# Minibinder variants against a 2Fe-2S ferredoxin-type protein

The site poses a mixed chemical problem: exposed aliphatic side chains lie beside charged arginines and loops with polar backbone groups. A binder that covers such a surface displaces water from all of them at once. The target is a 2Fe-2S ferredoxin-type domain-containing protein from an Acidobacteriota bacterium, and the binder is a 94-residue minibinder. All complex structures here are predicted, and effects on binding are computed from their interfaces rather than measured.

Target sequence: MHRDVNAVSNLVTFTPLGRTASAHPNETLLDVARRANAPLGASCGGVGICARCRVRVVSGSENLSPPTSIESRIGAARGFAADERMACQAVVRGDCAITTTYW

Starting binder sequence: GPSNGKLIELDEEVMRDFFEVVVQLVGLSKEERGEDVITLSKFYRGLSESDRKRLTRFIKRKAKESGFSEKRKREILEAYRELVKDIKEYIRNN

Predicted structure:
Amino acid sequence: MHRDVNAVSNLVTFTPLGRTASAHPNETLLDVARRANAPLGASCGGVGICARCRVRVVSGSENLSPPTSIESRIGAARGFAADERMACQAVVRGDCAITTTYW
Amino acid sequence: GPSNGKLIELDEEVMRDFFEVVVQLVGLSKEERGEDVITLSKFYRGLSESDRKRLTRFIKRKAKESGFSEKRKREILEAYRELVKDIKEYIRNN
């Protein structure tokens, strides 16, 4: 048996749940959360019209794609703090850690 | 957890979220809302014709029940019509 330790980086940590998963290319925070069994709301199915996937970025915000146009509009309307994102709109480009108010 | 069988359920909460997006798009040019149309087309493409009709009825009712002025209600409904038109055009071409 061969163990390959050259795993893809882009590790997403779901604190305080103690869960992690590496993002595949073009995956959003919501995609990674689902694979890690980190519970996030997604009433719209992750298409970007609801804020149920609202998360706070604890670290690594520079490693996420910029907010999309619709995310910025919804965030402004819903009073998102500067460190909050819609997980379905944030493509993972490097290591980061995220949380929610209900974990 | 998500149920196996449908990706999106068009419930009242989701329809309220859609209404809020429509309100935010009032007064924008076609160019200014282009990215929003692409994003919203993904949602709209996933709706049955029955659900699309239900959404339209909800948007009209929500606007009517709002505390907005009559002018603002008309602007919202116009924005909705323009948005759906642009979404359908995008879907036809993509």

The starting binder meets the site with two helices and the loop before them. Helix 1 runs past the target's Ser43, Ile49, Cys50 and Arg52 toward Ile70 and Arg73, while helix 2 faces the target's Val47, Ser69 and Ile70. Each design is made from and compared with the reference, meaning the best design so far, initially the starting sequence. Mutations always refer to the binder.

## 1. L7K+I8V+E13S+L28R

In the starting binder, Ile8 rests against the target's Cys44 and Val47, and Glu13 forms a salt bridge with target Arg52. Leu28 grazes target Arg73, while Leu7 has no consistent partner.

The design is predicted to bind worse, and the reference stays. No reliable pose emerges. Trimming a hydrophobic contact and removing a charge pair could both cost something, but their effects cannot be separated.

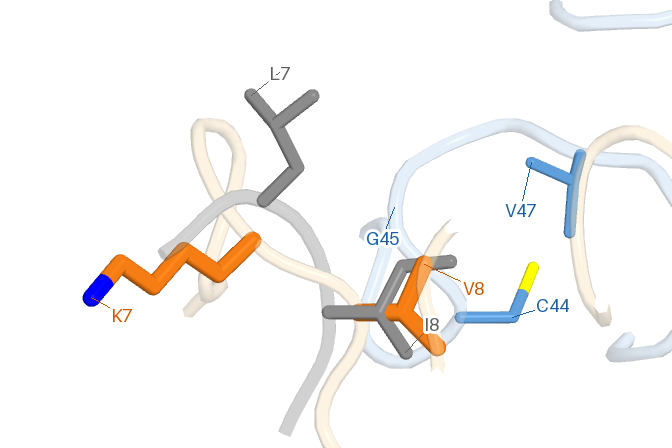
I8V and L7K near target Cys44, Gly45 and Val47, with old side chains in gray, new ones in orange and target residues in blue. These views use one predicted model apiece and draw its polar contacts as dashes; a bond that most other predictions lack is treated as absent in the text.

## 2. D17N

Asp17, on binder helix 1, lies against the target's Cys50 and forms salt bridges with its Arg52 and Arg78. The mutation swaps the carboxylate for a neutral amide of similar size.

The result is a large predicted gain, and this design becomes the reference. Asn17 hydrogen-bonds to the target's Ile49 backbone and Arg78, and contacts its Ile49 and Ile74. Binder Asp11 now pairs with target Arg52 and binder Val14 reaches target Ile49 and Cys50, although binder Asp36 loses its hydrogen bond to the target's Ile70 backbone. The amide probably suits this spot because it can donate as well as accept hydrogen bonds, and costs less than a charge to bury beside isoleucines.

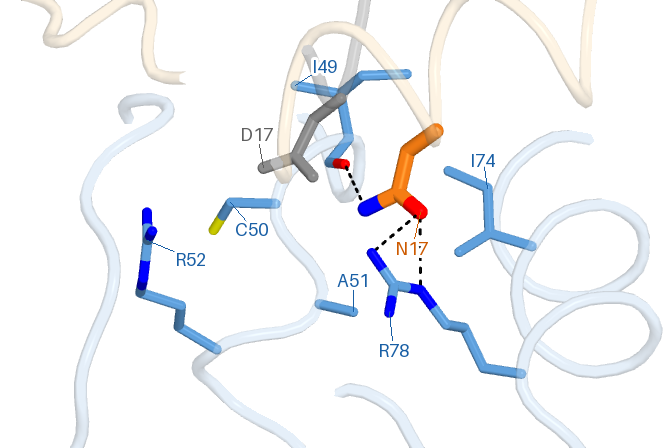
D17N among target Ile49, Cys50, Ala51, Arg52, Ile74 and Arg78.

## 3. E9H+E35N+L40F+K42L

On binder helix 2, Glu35 hydrogen-bonds to the backbone of target Ser69, and Leu40 sits against target Ile70. Binder Glu9 and Lys42 only brush the target's Ser43 and Val47, respectively.

Predicted affinity is far lower, so none of these mutations is kept. The complex cannot be modelled with confidence. Crowding by the phenyl ring or the shorter reach of Asn35 are possible causes.

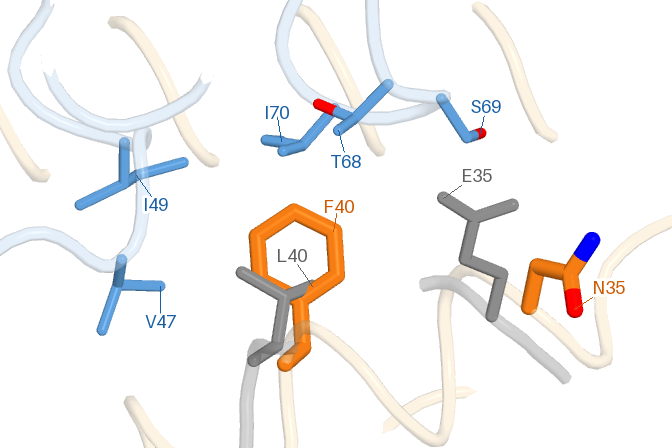
L40F and E35N with target Val47, Ile49, Thr68, Ser69 and Ile70.

## 4. E9P+E20A+L28E+G46R

These binder positions are peripheral. Glu20 contacts target Ala77, Glu9 and Leu28 lightly touch target Ser43 and Arg73, respectively, and Gly46 makes no lasting contact.

The calculation favors the design, and all four mutations enter the reference. Glu28 forms a salt bridge with target Arg73, while Pro9, Ala20 and Arg46 skim the target's Ser43, Ala77 and Gly45. Binder Asp36 regains its backbone hydrogen bond, and binder Arg16 no longer sits close to the like charge of target Arg78. Improved electrostatics may contribute, but no single mutation can take the credit.

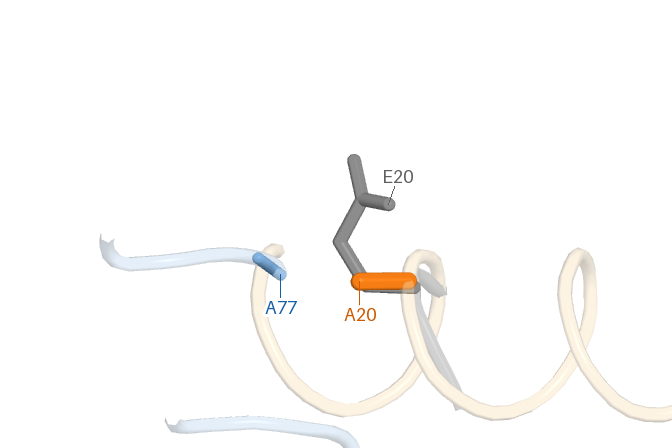
E20A beside target Ala77.

## 5. D36I+T39F+L40W+K42V

Binder Asp36 hydrogen-bonds to the target's Ser69 and Ile70 backbone and pairs with its Arg73. Thr39 and Leu40 cover target Ile70, reaching Val47 and Ile49 respectively, and binder Lys42 sits at the edge of target Val47.

This design is strongly disfavored by the calculation and is set aside. It yields no trustworthy pose. A plausible reading is that it removes a polar anchor while forcing large rings into space suited to smaller side chains.

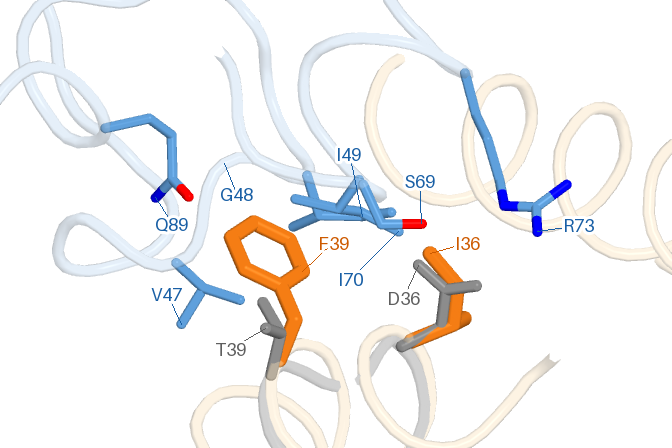
D36I and T39F laid onto the reference pose, with target Val47, Ile49, Ser69, Ile70 and Arg73.

## 6. E35H

Binder Glu35 lies along target Ser69 and hydrogen-bonds to its backbone.

With histidine there, the design is predicted to bind worse, and glutamate stays. His35 makes only glancing contact with the serine, and the hydrogen bond is gone. A flexible carboxylate is probably better placed to accept a bond from the backbone NH, and its charge suits an arginine-rich site.

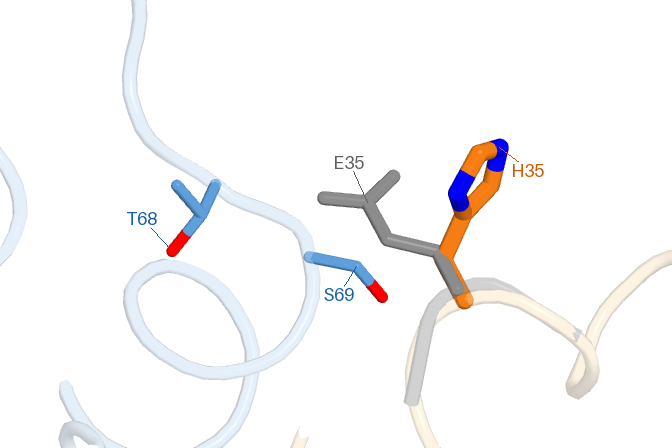
E35H next to target Thr68 and Ser69.

## 7. I8F

Ile8, in the binder loop before helix 1, leans on target Cys44.

Predicted affinity is about the same, so the reference keeps isoleucine. Phe8 contacts the same cysteine and adds no partner, which suggests that there is room for a larger hydrophobic group but little reward for it.

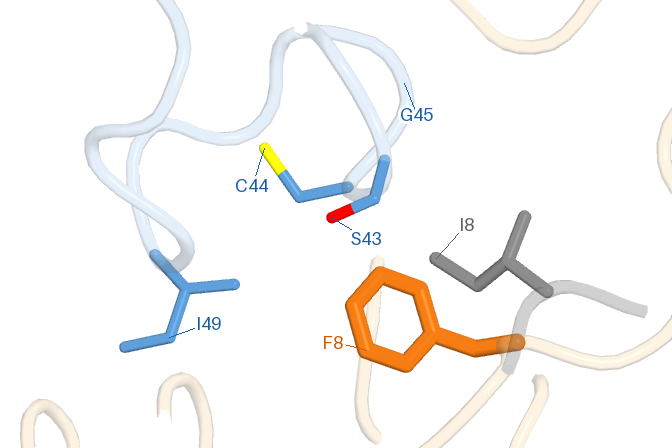
I8F with target Ser43, Cys44, Gly45 and Ile49.

## 8. E28L

Binder Glu28 forms a salt bridge with target Arg73, and this mutation restores the starting leucine.

The calculation is essentially indifferent, and Glu28 is retained. Leu28 only grazes the arginine, and binder Asp36 loses its bond to the target's Ile70 backbone. The loop salt bridge seems to add little, perhaps because water competes for both charges, so L28E alone is unlikely to explain design 4.

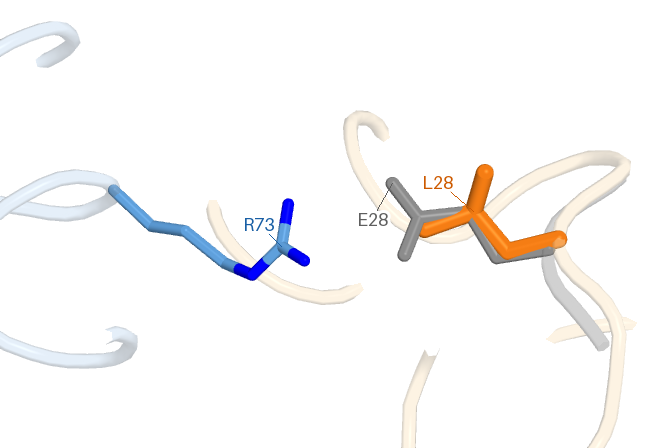
E28L beside target Arg73.

## 9. K42L

Lys42, on binder helix 2, has marginal contact with target Val47.

No clear change in binding is predicted, and the reference stands. Leu42 is just as marginal, so it probably buries little extra surface. The predicted loss in design 3 therefore more likely involves the other mutations there.

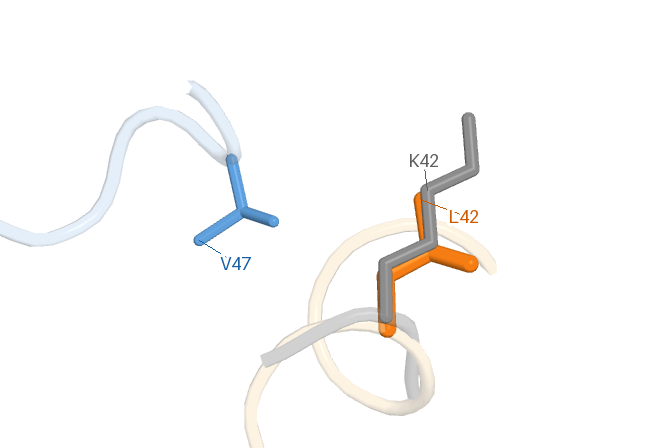
K42L beside target Val47.

## 10. Q24M

Gln24, on binder helix 1, lies against target Arg73 and hydrogen-bonds to its backbone.

The mutation brings a predicted loss and is dropped. Met24 keeps contact with the arginine and adds target Ala77, but lacks the hydrogen bond. The extra nonpolar contact apparently does not repay the loss of the amide.

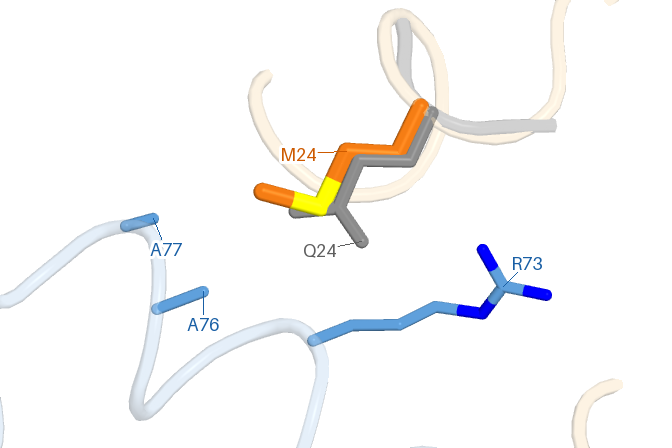
Q24M with target Arg73, Ala76 and Ala77.

## 11. V21I

Binder Val21 nestles among Ile70, Arg73 and Ile74 on the target helix.

The design is predicted to bind about equally well, and valine remains. Ile21 has the same partners, while binder Asn17 and Phe18 lose packing against target Ile49 and binder Asp36 loses its backbone hydrogen bond. The added carbon may fit at the price of small shifts that cancel any benefit.

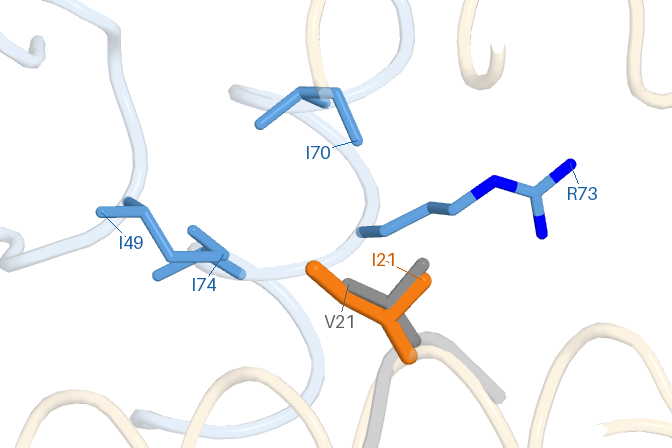
V21I among target Ile49, Ile70, Arg73 and Ile74.

## 12. Q24F+E32S+E35D+D36T

Binder Gln24, Glu35 and Asp36 hydrogen-bond to the target backbone at Arg73, Ser69 and Ile70, respectively. Asp36 also pairs with target Arg73, which binder Glu32 just reaches.

A large predicted loss follows, leaving the reference unchanged. Phe24 contacts the arginine without a hydrogen bond, Asp35 and Thr36 merely brush target Ser69, and Ser32 has no stable partner. Binder Val21 loses target Ile70 and Arg73, and the salt bridge from binder Glu28 disappears. Together the mutations seem to loosen the whole grip on the target helix.

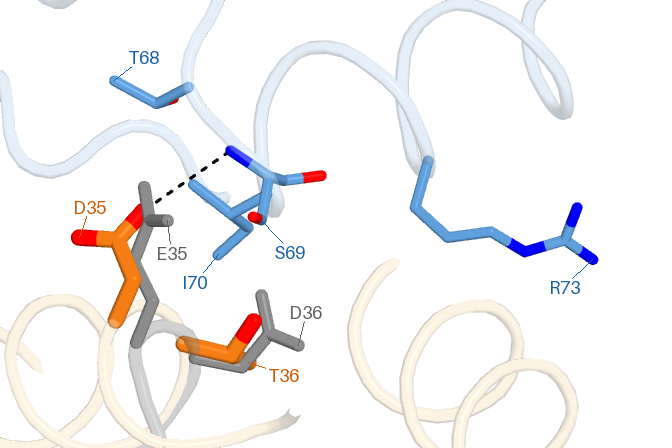
D36T and E35D with target Thr68, Ser69, Ile70 and Arg73.

## 13. Q24G+E28L+E35G+S41A

In the reference, Gln24 and Glu28 engage target Arg73, Glu35 holds target Ser69, and Ser41 has no regular contact.

Predicted affinity is lower, and the design is not carried forward. Gly24 hydrogen-bonds to the arginine through its own backbone, Leu28 hardly reaches it, and Gly35 and Ala41 have no steady partners. Binder Asp36 loses its bond to target Ile70 and its packing against Arg73. The missing side chains at 24 and 35 are likely causes, in line with designs 6 and 10, and glycine may also destabilize the helices.

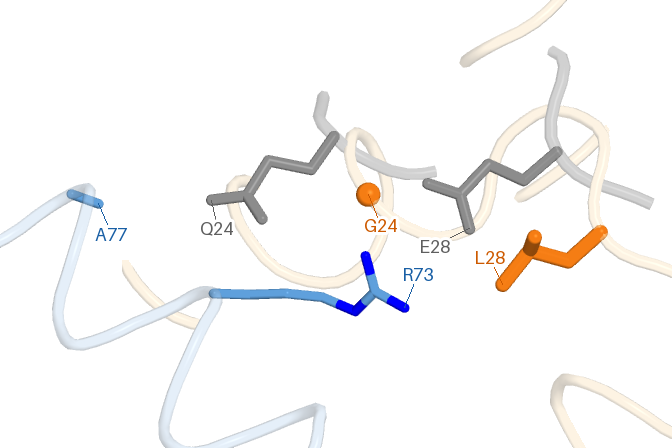
Q24G and E28L near target Arg73 and Ala77.

## 14. V14M

Val14, early in binder helix 1, touches the target's loop residues Ile49 and Cys50.

This design is predicted to bind better and becomes the reference. Met14 keeps both partners and extends to target Ser43 and Cys44. Binder Ile8 gains contact with target Val47, while binder Asn17 loses its packing against Ile49. The long, flexible side chain probably fills space along the loop that valine cannot reach.

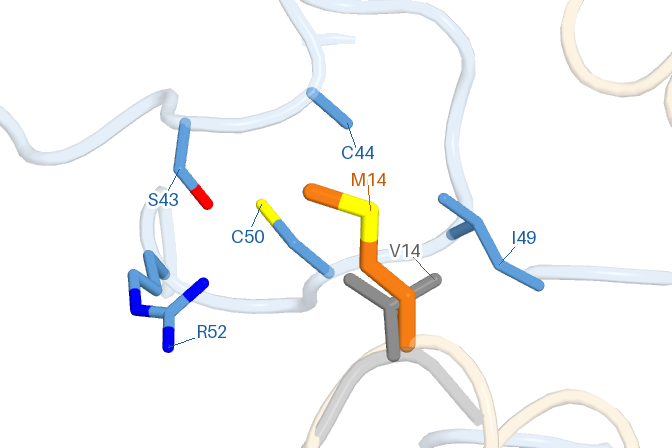
V14M among target Ser43, Cys44, Ile49, Cys50 and Arg52.

## 15. Q24L+L25Q+E35L+T39W

Binder Gln24 and Leu25 both lie against target Arg73, with Gln24 bonded to its backbone. Glu35 bonds to the backbone of target Ser69, and Thr39 rests on target Ile70.

The design is predicted to bind far worse, so the reference holds. Leu24 and Leu35 keep their neighbors but lose the hydrogen bonds, Gln25 scarcely meets the arginine, and Trp39 covers target Thr68 and Ile70. Binder Asp36 loses its hold on Ile70, and binder Ile8 leaves target Val47. Added hydrophobic bulk again appears a poor substitute for polar contacts, though the mutations are not isolated.

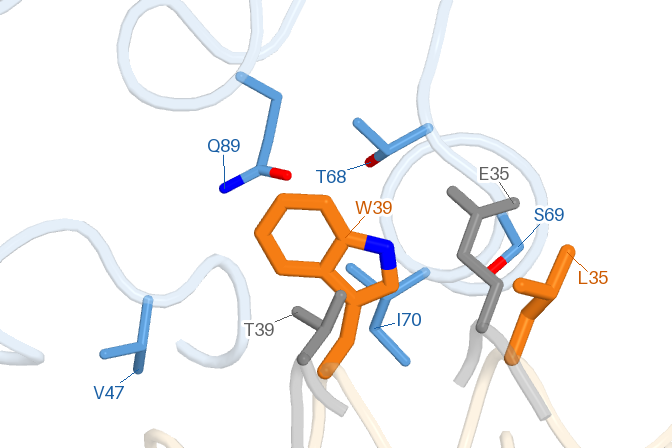
T39W and E35L with target Val47, Thr68, Ser69, Ile70 and Gln89.

## 16. V21D

Binder Val21 sits between the target's Ile70, Ile74 and Arg73. The mutation places a carboxylate there.

The calculation strongly disfavors it, and valine is kept. No dependable pose is obtained. Since isoleucine is tolerated here, the likely problem is burying a charge against nonpolar side chains, a cost the nearby arginine does not seem to offset.

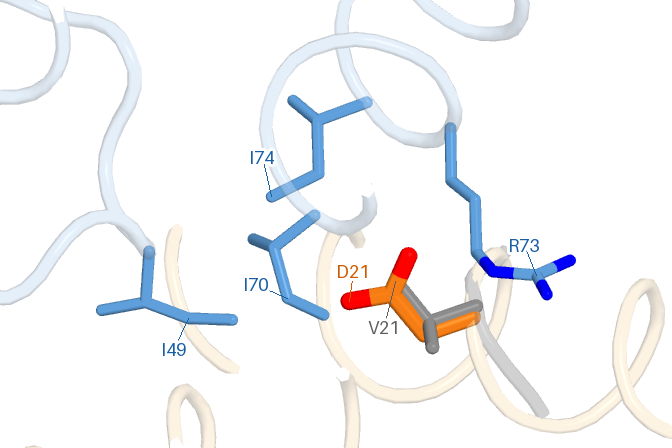
V21D laid onto the reference pose, with target Ile49, Ile70, Arg73 and Ile74.

## The final design and what the target wants

Design 14 ranks best overall, carrying E9P+V14M+D17N+E20A+L28E+G46R relative to the start. It is predicted to bind far better than the starting binder, and its interface is modelled with confidence.

Final binder sequence: GPSNGKLIPLDEEMMRNFFAVVVQLVGESKEERGEDVITLSKFYRRLSESDRKRLTRFIKRKAKESGFSEKRKREILEAYRELVKDIKEYIRNN

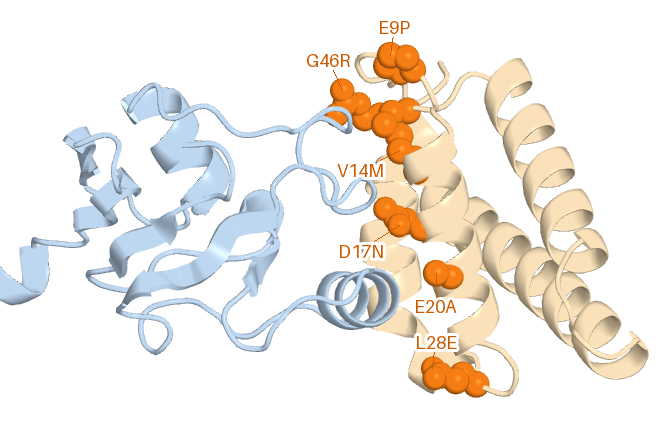
The final complex, with the target in pale blue, the binder in pale orange and side chains that differ from the start as orange spheres.

Against the target's loops, the predictions favor a neutral amide at binder position 17, where asparagine in the final model bonds to the target's Arg78 and to the backbone of its Ile49 and Cys50. Beside it they favor a long, flexible hydrophobic residue at 14. Binder Ile8, Phe18 and Phe43 complete the cover over target Val47 and Ile49, although the two phenylalanines are never varied.

Against the target helix, the predictions favor valine or isoleucine at binder position 21, bordered by polar side chains that reach the target backbone: Gln24, Glu35 and probably Asp36, which is changed only in combinations. Positions 8, 28 and 42 tolerate the single swaps tried.

The calculations argue against aspartate at 17 or 21, despite the surrounding arginines, and against trading the hydrogen bonds at 24 and 35 for nonpolar contact. Large aromatics at 39 and 40 also warrant caution, since they appear only in combinations predicted to bind far worse.